Substitutions in a nanobody directed at a response regulatory domain

The binder covers a patch of helices and adjoining loops, where nonpolar side chains lie among charged ones, on a response regulatory domain-containing protein from candidate phyla bacteria. All structures and effects described here are computed predictions for the interface, not measurements.

Target sequence: MPTGDGKGRRILVVDDEADIVNLLVEILTREGHQADTAPNGAAALTLVEGREYDLILCDLRMPVLDGPGFYRELQQRRPELVRRLVFITGDALSSSMAAFLSEAARPRLPKPFSVPEIREIVARALSEGQAEPS

Starting nanobody sequence: EVQLVESGGGVVQPGGSLRLSCVASRINFEDYFMAWYRQTPGNQRDWLATILDDEYPAYADSVKGRFTVSRDNAKNTVYLQMNSLRPEDTALYYCRDTNTKYWGQGTLVTVSS

Backbone model:
């Protein structure tokens, strides 16, 4: 049964830094969303196999399985979820990370970010993730 | 280059209070998340609290209701107000921002009867 209203969405936050994760969870839950967390891409893959997510916020640099690794696994296993992926980026990007971001062409949330920036990118990404396939 | 200097630690009895300060030498301080961590010997650093602005502080369950994080952007300073201190709060306390690779020396809090 489709749900098109956008409120009460389930969002996965994938980042190994507790300070960022817990702040994002606080913001998302105050906005009426449910948030699950994973400390790396491998844990995130396990979660997406067991639960549907309307949006995935994923850091690039993480232990075990990083952002690009998670993206590649998602492309293979759950390609429909790639449209729900937004990357969180740090202040300095290597040439390989910059190339990855250009190729993946997913929205990104650069650090540092503000609460309005989080709200805006979440709203936009949720709208895009709900778009019907052509 | 970023430097973070914690201060305000000391010895206090159980039930007491302390206010920790962290001064950051950072351009555009107001744009960064600031966080507090603590560490006991032989253990990993534990996250305690994060703040971007006064509307969105986040806290670890172990300190929620007892600790309050705040910031003064004009002074490039973040604070941790610690109330109802317990012996298990004894630790070296560190501040951090989202982009630093570095930890300061920390400030020691000892809660003893």
């Amino acid at each position: 049964m489709p749900t098109g209203d956008g409120k009460g969405r389930r969002i996965l936050v994938v980042d190994d830094e507790a300070d960022i994760v817990n702040l994002l969870v606080e913001i998302l839950t105050r906005e009426g969303h449910q948030a699950d967390t994973a400390p790396n891409g491998a844990a995130a893959l396990t979660l997406v196999e067991g639960r549907e997510y309307d949006l995935i916020l994923c850091d690039l640099r993480m232990p075990v399985l990083d952002g690009p690794g998670f993206y590649r696994e998602l492309q293979q296993r759950r390609p429909e979820l790639v449209r729900r992926l937004v990357f969180i980026t740090g202040d300095a990007l290597s040439s390989s990370m910059a190339a990855f971001l250009s190729e993946a062409a997913r929205p990104r949330l650069p650090k540092p970010f503000s609460v309005p920036e989080i709200r805006e990118i979440v709203a936009r990404a949720l709208s895009e993730g709900q778009a019907e396939p052509s | 280059e970023v430097q973070l200097v914690e201060s305000g630690g000391g010895v206090v009895q159980p039930g007491g209070s302390l206010r920790l300060s962290c001064v950051a030498s950072r351009i555009n301080f107001e744009d960064y998340f600031m966080a507090w961590y603590r560490q006991t010997p032989g253990n990993q650093r534990d996250w305690l609290a994060t703040i971007l602005d006064d509307e969105y502080p986040a806290y670890a369950d172990s300190v929620k209701g007892r600790f309050t994080v705040s910031r003064d952007n004009a002074k490039n300073t973040v604070y941790l107000q610690m109330n109802s201190l317990r012996p298990e709060d004894t630790a070296l306390y560190y501040c951090r921002d989202t982009n630093t690779k570095y930890w300061g020396q920390g400030t020691l809090v000892t809660v003893s009867s």

Numbering is sequential along each chain and follows no antibody scheme. Initially, binder Phe33 and Tyr56 cover nonpolar target residues, while binder Tyr37, Trp47, Thr50 and Arg96 gather around target Asp19. Each mutant is made from, and compared with, the best design so far, called the working design.

After substitution of phenylalanine 33 to tyrosine and arginine 96 to asparagine, the predicted affinity is lower. Phe33 in CDR1 rests against target Ile20, Leu23 and Phe113, and Arg96 in CDR3 forms salt bridges with target Glu17 and Asp19. The mutant cannot be placed reliably, but a buried hydroxyl or the lost charge pairing could be responsible.

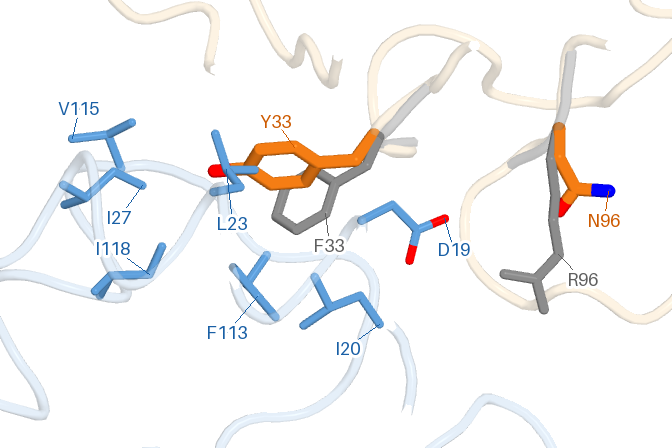
Phenylalanine 33 to tyrosine and arginine 96 to asparagine on the earlier pose, with old side chains gray, new ones orange, and target residues including Asp19 and Phe113 blue. Only one of the repeated predictions is pictured each time, with dashes for its possible hydrogen bonds; the text counts only contacts that most of the models share.

If aspartate 97 to glutamine and threonine 98 to lysine are engineered into CDR3, the target is expected to find the binder a far looser partner. Asp97 has no consistent target contact, whereas Thr98 lies against target Ile20. The new contacts are uncertain, though lysine may be too long for the threonine's place.

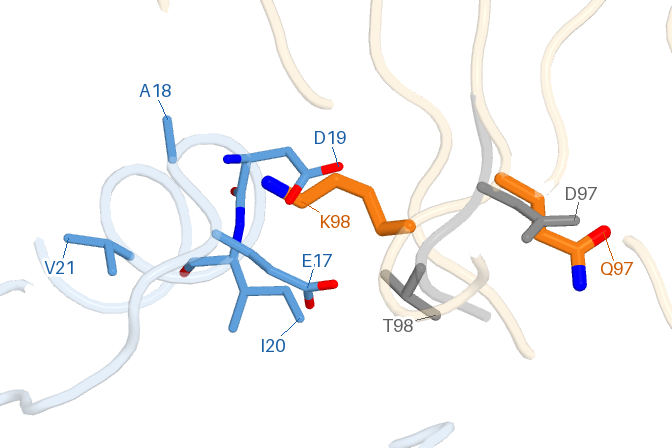
Aspartate 97 to glutamine and threonine 98 to lysine on the earlier pose, near target Asp19 and Ile20.

Relative to the working design, aspartate 31 to leucine with leucine 52 to valine seems to disfavor the modelled complex. Asp31 in CDR1 meets target Pro112, and Leu52 in CDR2 only grazes target Leu23 and Phe113 through Val115. Without a dependable mutant structure, the loss cannot be assigned to either substitution.

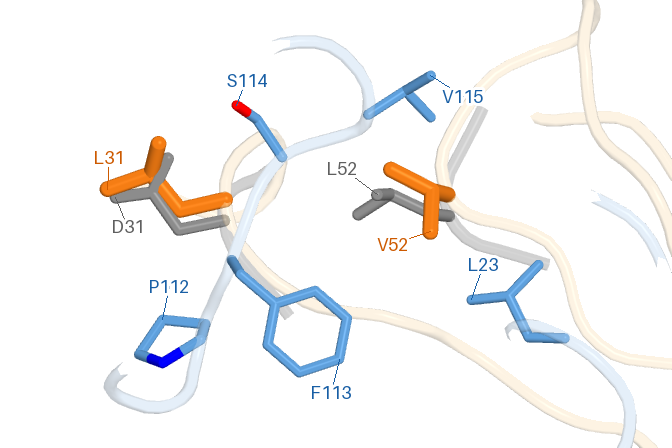
Aspartate 31 to leucine and leucine 52 to valine, with target Leu23 and Pro112.

The mutant combining leucine 52 to isoleucine and tyrosine 56 to glutamate is predicted to show much weaker binding. Tyr56 in CDR2 contacts target Ile27, Arg30 and Val115 and hydrogen-bonds to Arg119. Glutamate might seem suited to those arginines, but it offers less nonpolar surface and could be repelled by target Glu26. Its placement is unresolved, and isoleucine may contribute.

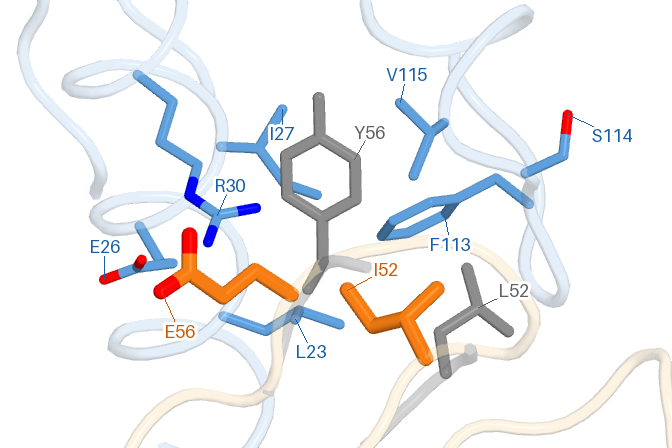
Leucine 52 to isoleucine and tyrosine 56 to glutamate on the earlier pose, near target Leu23, Glu26 and Arg30.

What tyrosine 56 to tryptophan does to predicted binding is reduce it. No clear arrangement emerges, but the larger ring may fit poorly beside target Ile27 and Arg30, and it lacks tyrosine's hydroxyl.

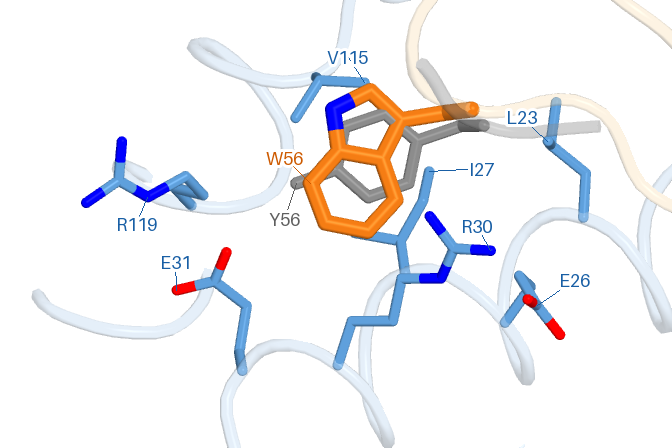
Tyrosine 56 to tryptophan, with target Ile27, Arg30 and Arg119.

After leucine 52 to alanine, the computed affinity is higher. Leucine only brushes the target, whereas alanine sits against target Leu23. Trimming the side chain plausibly lets CDR2 settle closer, and Ala52 enters the working design.

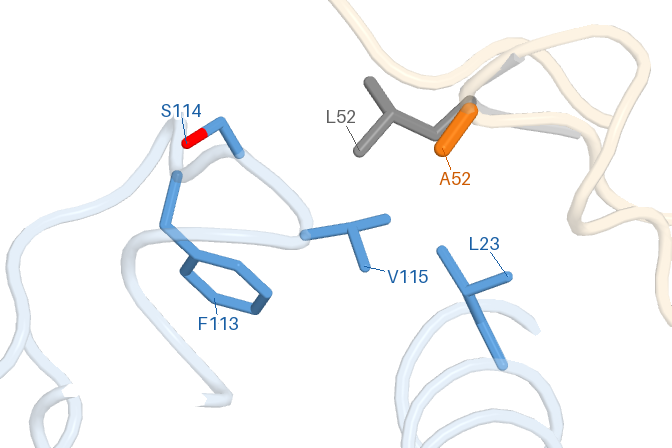
Leucine 52 to alanine, with target Leu23, Phe113 and Val115.

If glutamate 55 to aspartate and threonine 98 to arginine are introduced, the binder is predicted to be a much looser partner. Glu55 in CDR2 now scarcely reaches target Arg30, while Thr98 lies against target Asp19. Arginine could in principle pair with that aspartate but may lack room, although the mutant's geometry is too uncertain to tell.

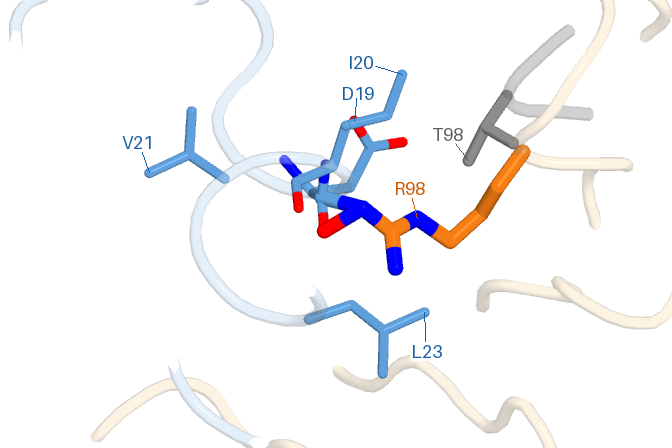
Threonine 98 to arginine, with target Asp19 and Ile20.

Relative to the working design, glutamate 55 to tryptophan seems to strongly disfavor complex formation in the prediction. The mutant has no reliable placement, and the glutamate's faint contact with target Arg30 does not explain so large a loss.

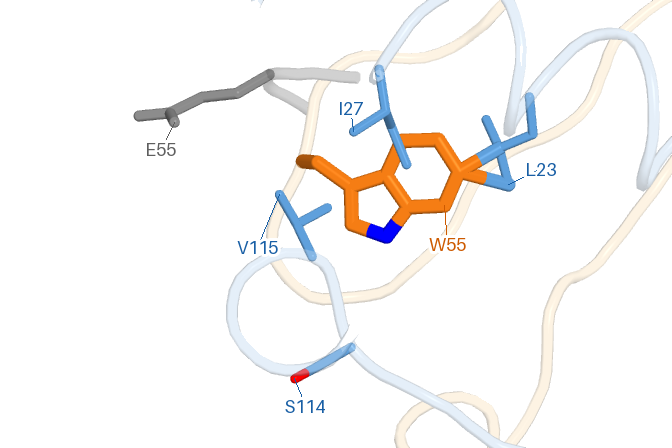
Glutamate 55 to tryptophan, with target Leu23, Ile27 and Val115.

The mutant carrying threonine 50 to glutamine and threonine 98 to histidine is expected to bind far more weakly. Thr50 in CDR2 hydrogen-bonds to the backbone of target Asp19 and touches Leu23, and both threonines press against that aspartate. The new contacts are unknown, but either larger residue could crowd this junction.

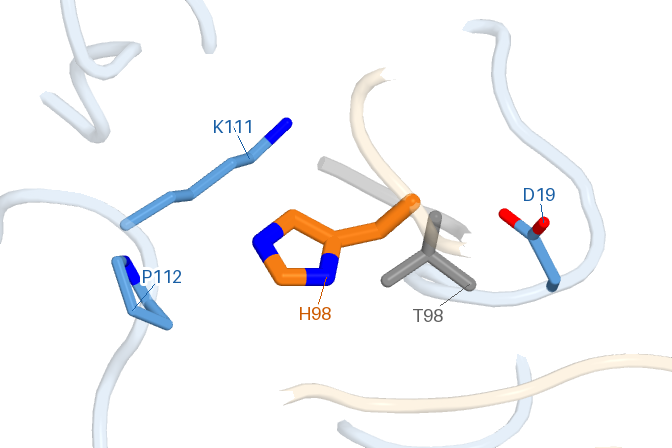
Threonine 98 to histidine on the earlier pose, near target Asp19, Lys111 and Pro112.

What tyrosine 56 to leucine and asparagine 99 to phenylalanine together do to predicted binding is improve it. Leu56 keeps target Ile27 and Arg30 and adds Glu26, giving up Val115 and the hydrogen bond to Arg119. In CDR3, Phe99 trades a hydrogen bond to target Asp91 for packing against Ile20, Lys111, Pro112 and Phe113. Elsewhere, binder Asp53 gains contact with target Ser114 and a hydrogen bond to the Val115 backbone, binder Asp54 reaches that valine, and binder Ala58 leaves target Asn22. Added nonpolar burial may outweigh the losses, though neither substitution can be credited alone. Both are carried forward.

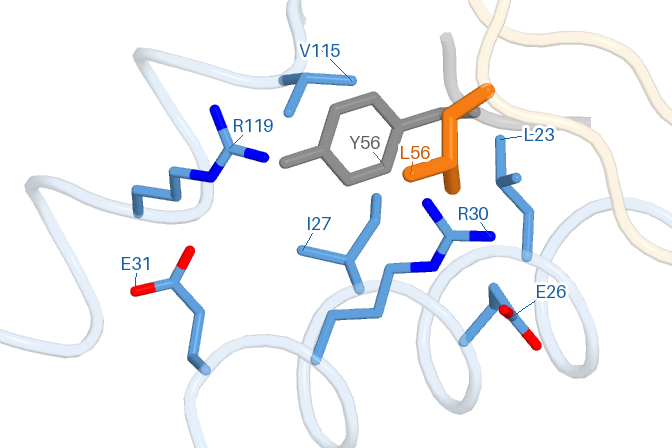
Tyrosine 56 to leucine, with target Glu26, Ile27 and Arg30.

After phenylalanine 33 to glutamine, the modelled affinity is far lower. The ring now lies among target Leu23, Phe113, Ser114, Val115 and Ile118. Glutamine's position is undetermined, but a polar amide is probably a poor match for this largely hydrophobic pocket.

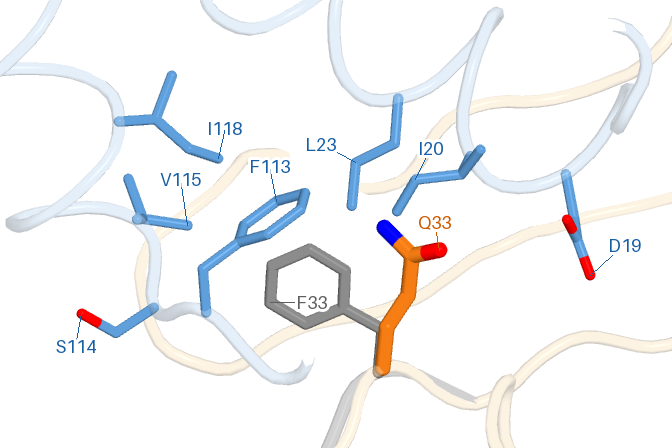
Phenylalanine 33 to glutamine on the earlier pose, near target Leu23, Phe113 and Ile118.

If phenylalanine 33 to tryptophan and leucine 56 to glycine are built in, the target is expected to find the binder a far looser partner. Tryptophan enlarges the ring in the pocket, while glycine removes the side chain covering target Glu26, Ile27 and Arg30 and may loosen CDR2. The mutant yields no trustworthy structure, and this pair alone cannot separate the two effects.

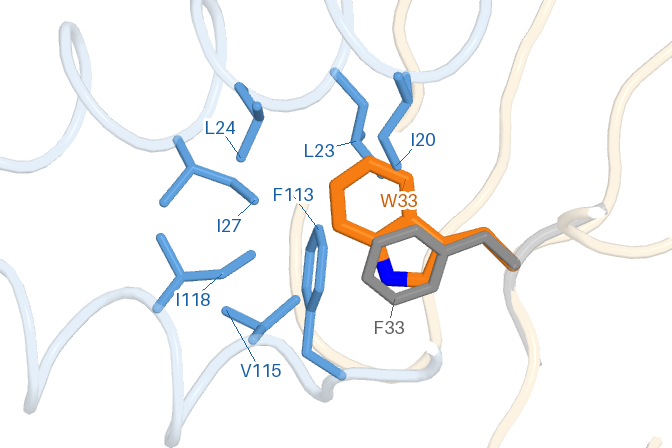
Phenylalanine 33 to tryptophan on the earlier pose, near target Leu23, Ile27 and Phe113.

Relative to the working design, aspartate 53 to glutamate seems to sharply disfavor the computed complex. Asp53 in CDR2 touches target Ser114 and hydrogen-bonds to the Val115 backbone. Glutamate cannot be located with confidence, but since the charge is unchanged, its extra methylene probably upsets that geometry.

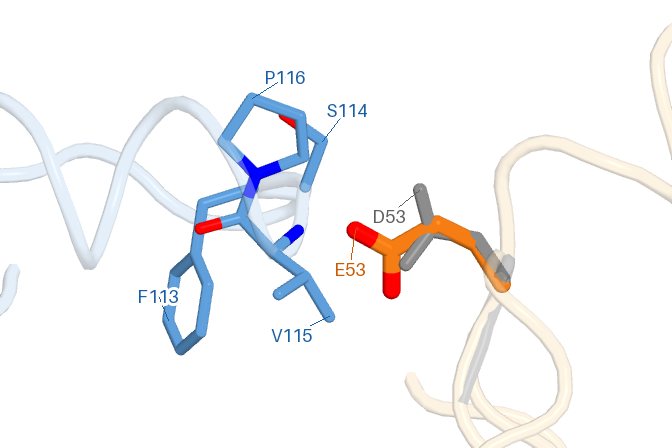
Aspartate 53 to glutamate on the earlier pose, near target Ser114 and Val115.

The proline 57 to lysine mutant is predicted to show stronger binding than the working design. This CDR2 proline skims target Leu23, Glu26 and Arg30, and lysine skims only the first two, but neighbouring binder Leu56 gains contact with target Leu23. The benefit may come from a freer backbone or from positive charge near target Glu26, although no salt bridge appears. Lys57 is retained.

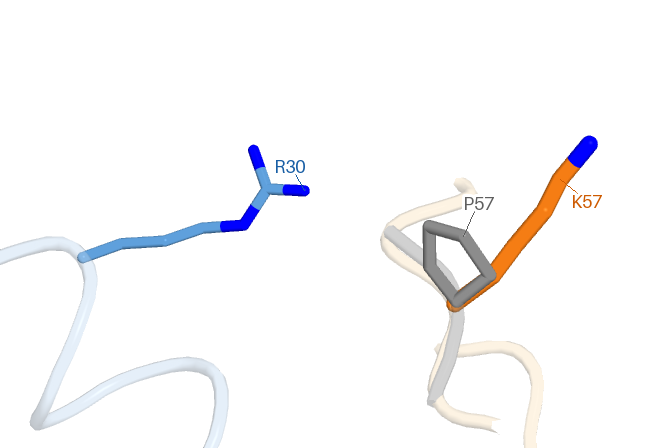
Proline 57 to lysine, with target Arg30.

What threonine 50 to valine with leucine 56 to lysine does to modelled binding is greatly reduce it. Thr50 hydrogen-bonds to the target Asp19 backbone, and Leu56 spans target Leu23, Glu26, Ile27 and Arg30. The new arrangement is unclear, but valine has no hydroxyl and lysine brings charge toward nonpolar residues and an arginine, so either could be costly.

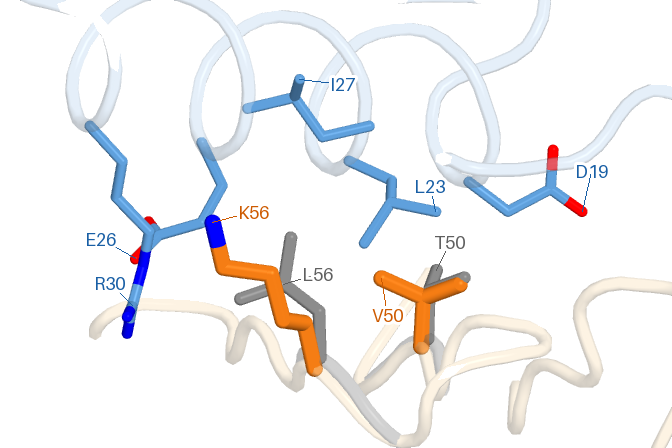
Threonine 50 to valine and leucine 56 to lysine on the earlier pose, near target Asp19, Leu23 and Arg30.

After phenylalanine 33 to tryptophan alone, the predicted affinity is higher. The larger ring keeps target Ile20, Leu23, Phe113 and Val115 and exchanges Ser114 for Ile27, apparently filling the pocket more fully. This suggests that glycine 56 caused the earlier paired loss, although Lys57 has been added since. Trp33 joins the working design.

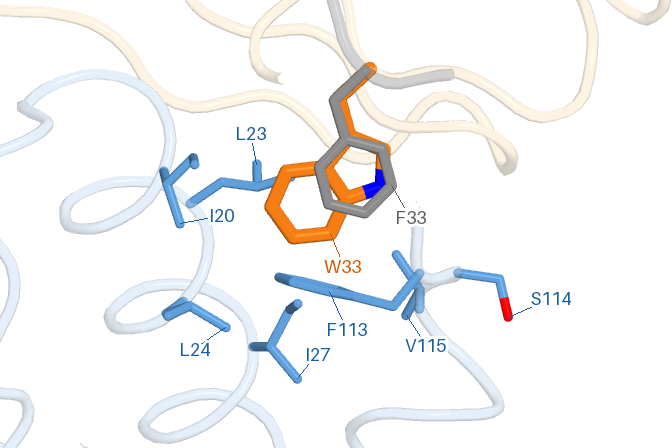
Phenylalanine 33 to tryptophan, with target Ile20, Leu23, Ile27 and Phe113.

If aspartate 53 to glycine and aspartate 54 to lysine are engineered into CDR2, the binder is predicted to be a looser partner. The aspartates hold target Ser114 and Val115, including the backbone hydrogen bond, whereas neither replacement keeps a lasting contact. Binder Ala52 also leaves target Leu23, and binder Leu56 exchanges target Glu26 for Val115. Binder Thr98 gains a hydrogen bond to target Asp19 and contact with Ile20, apparently too little to compensate.

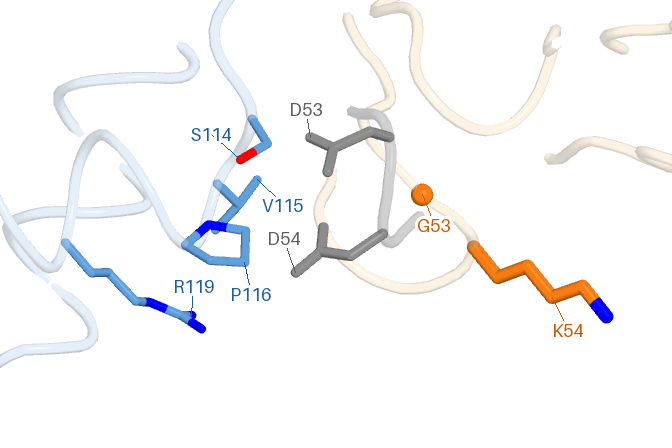
Aspartate 53 to glycine and aspartate 54 to lysine, with target Ser114 and Val115.

The best design overall carries Trp33, Ala52, Leu56, Lys57 and Phe99. Its interface is modelled with confidence, and its predicted binding is far better than that of the starting nanobody.

Final sequence: EVQLVESGGGVVQPGGSLRLSCVASRINFEDYWMAWYRQTPGNQRDWLATIADDELKAYADSVKGRFTVSRDNAKNTVYLQMNSLRPEDTALYYCRDTFTKYWGQGTLVTVSS

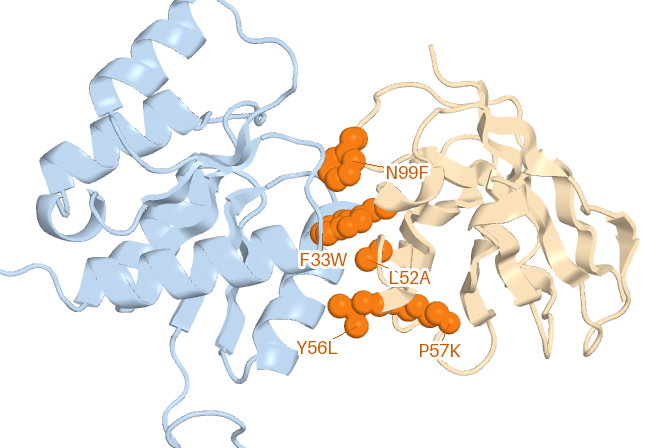
The final complex, with the target pale blue, the binder pale orange and side chains that differ from the start as orange spheres.

The predictions favor a binder that covers the target's hydrophobic patch with a large aromatic side chain at position 33, supported by leucine at 56 on the helix and phenylalanine at 99 against target Ile20 and Lys111 through Phe113, the latter two introduced only as a pair. In CDR2 they prefer a small residue at 52 and lysine over proline at 57. The favored design also keeps its polar anchors: Arg96 paired with target Glu17 and Asp19, Tyr37 and Thr50 hydrogen-bonded to target Asp19, and Asp53 reaching the target Val115 backbone.

The predictions disfavor glutamine at binder position 33, a longer acid at 53 and tryptophan at 55 or 56. On the weaker evidence of paired substitutions, they also argue against bulky residues at 98, charge or glycine at 56, and replacing Thr50, Arg96 or the aspartates at 53 and 54.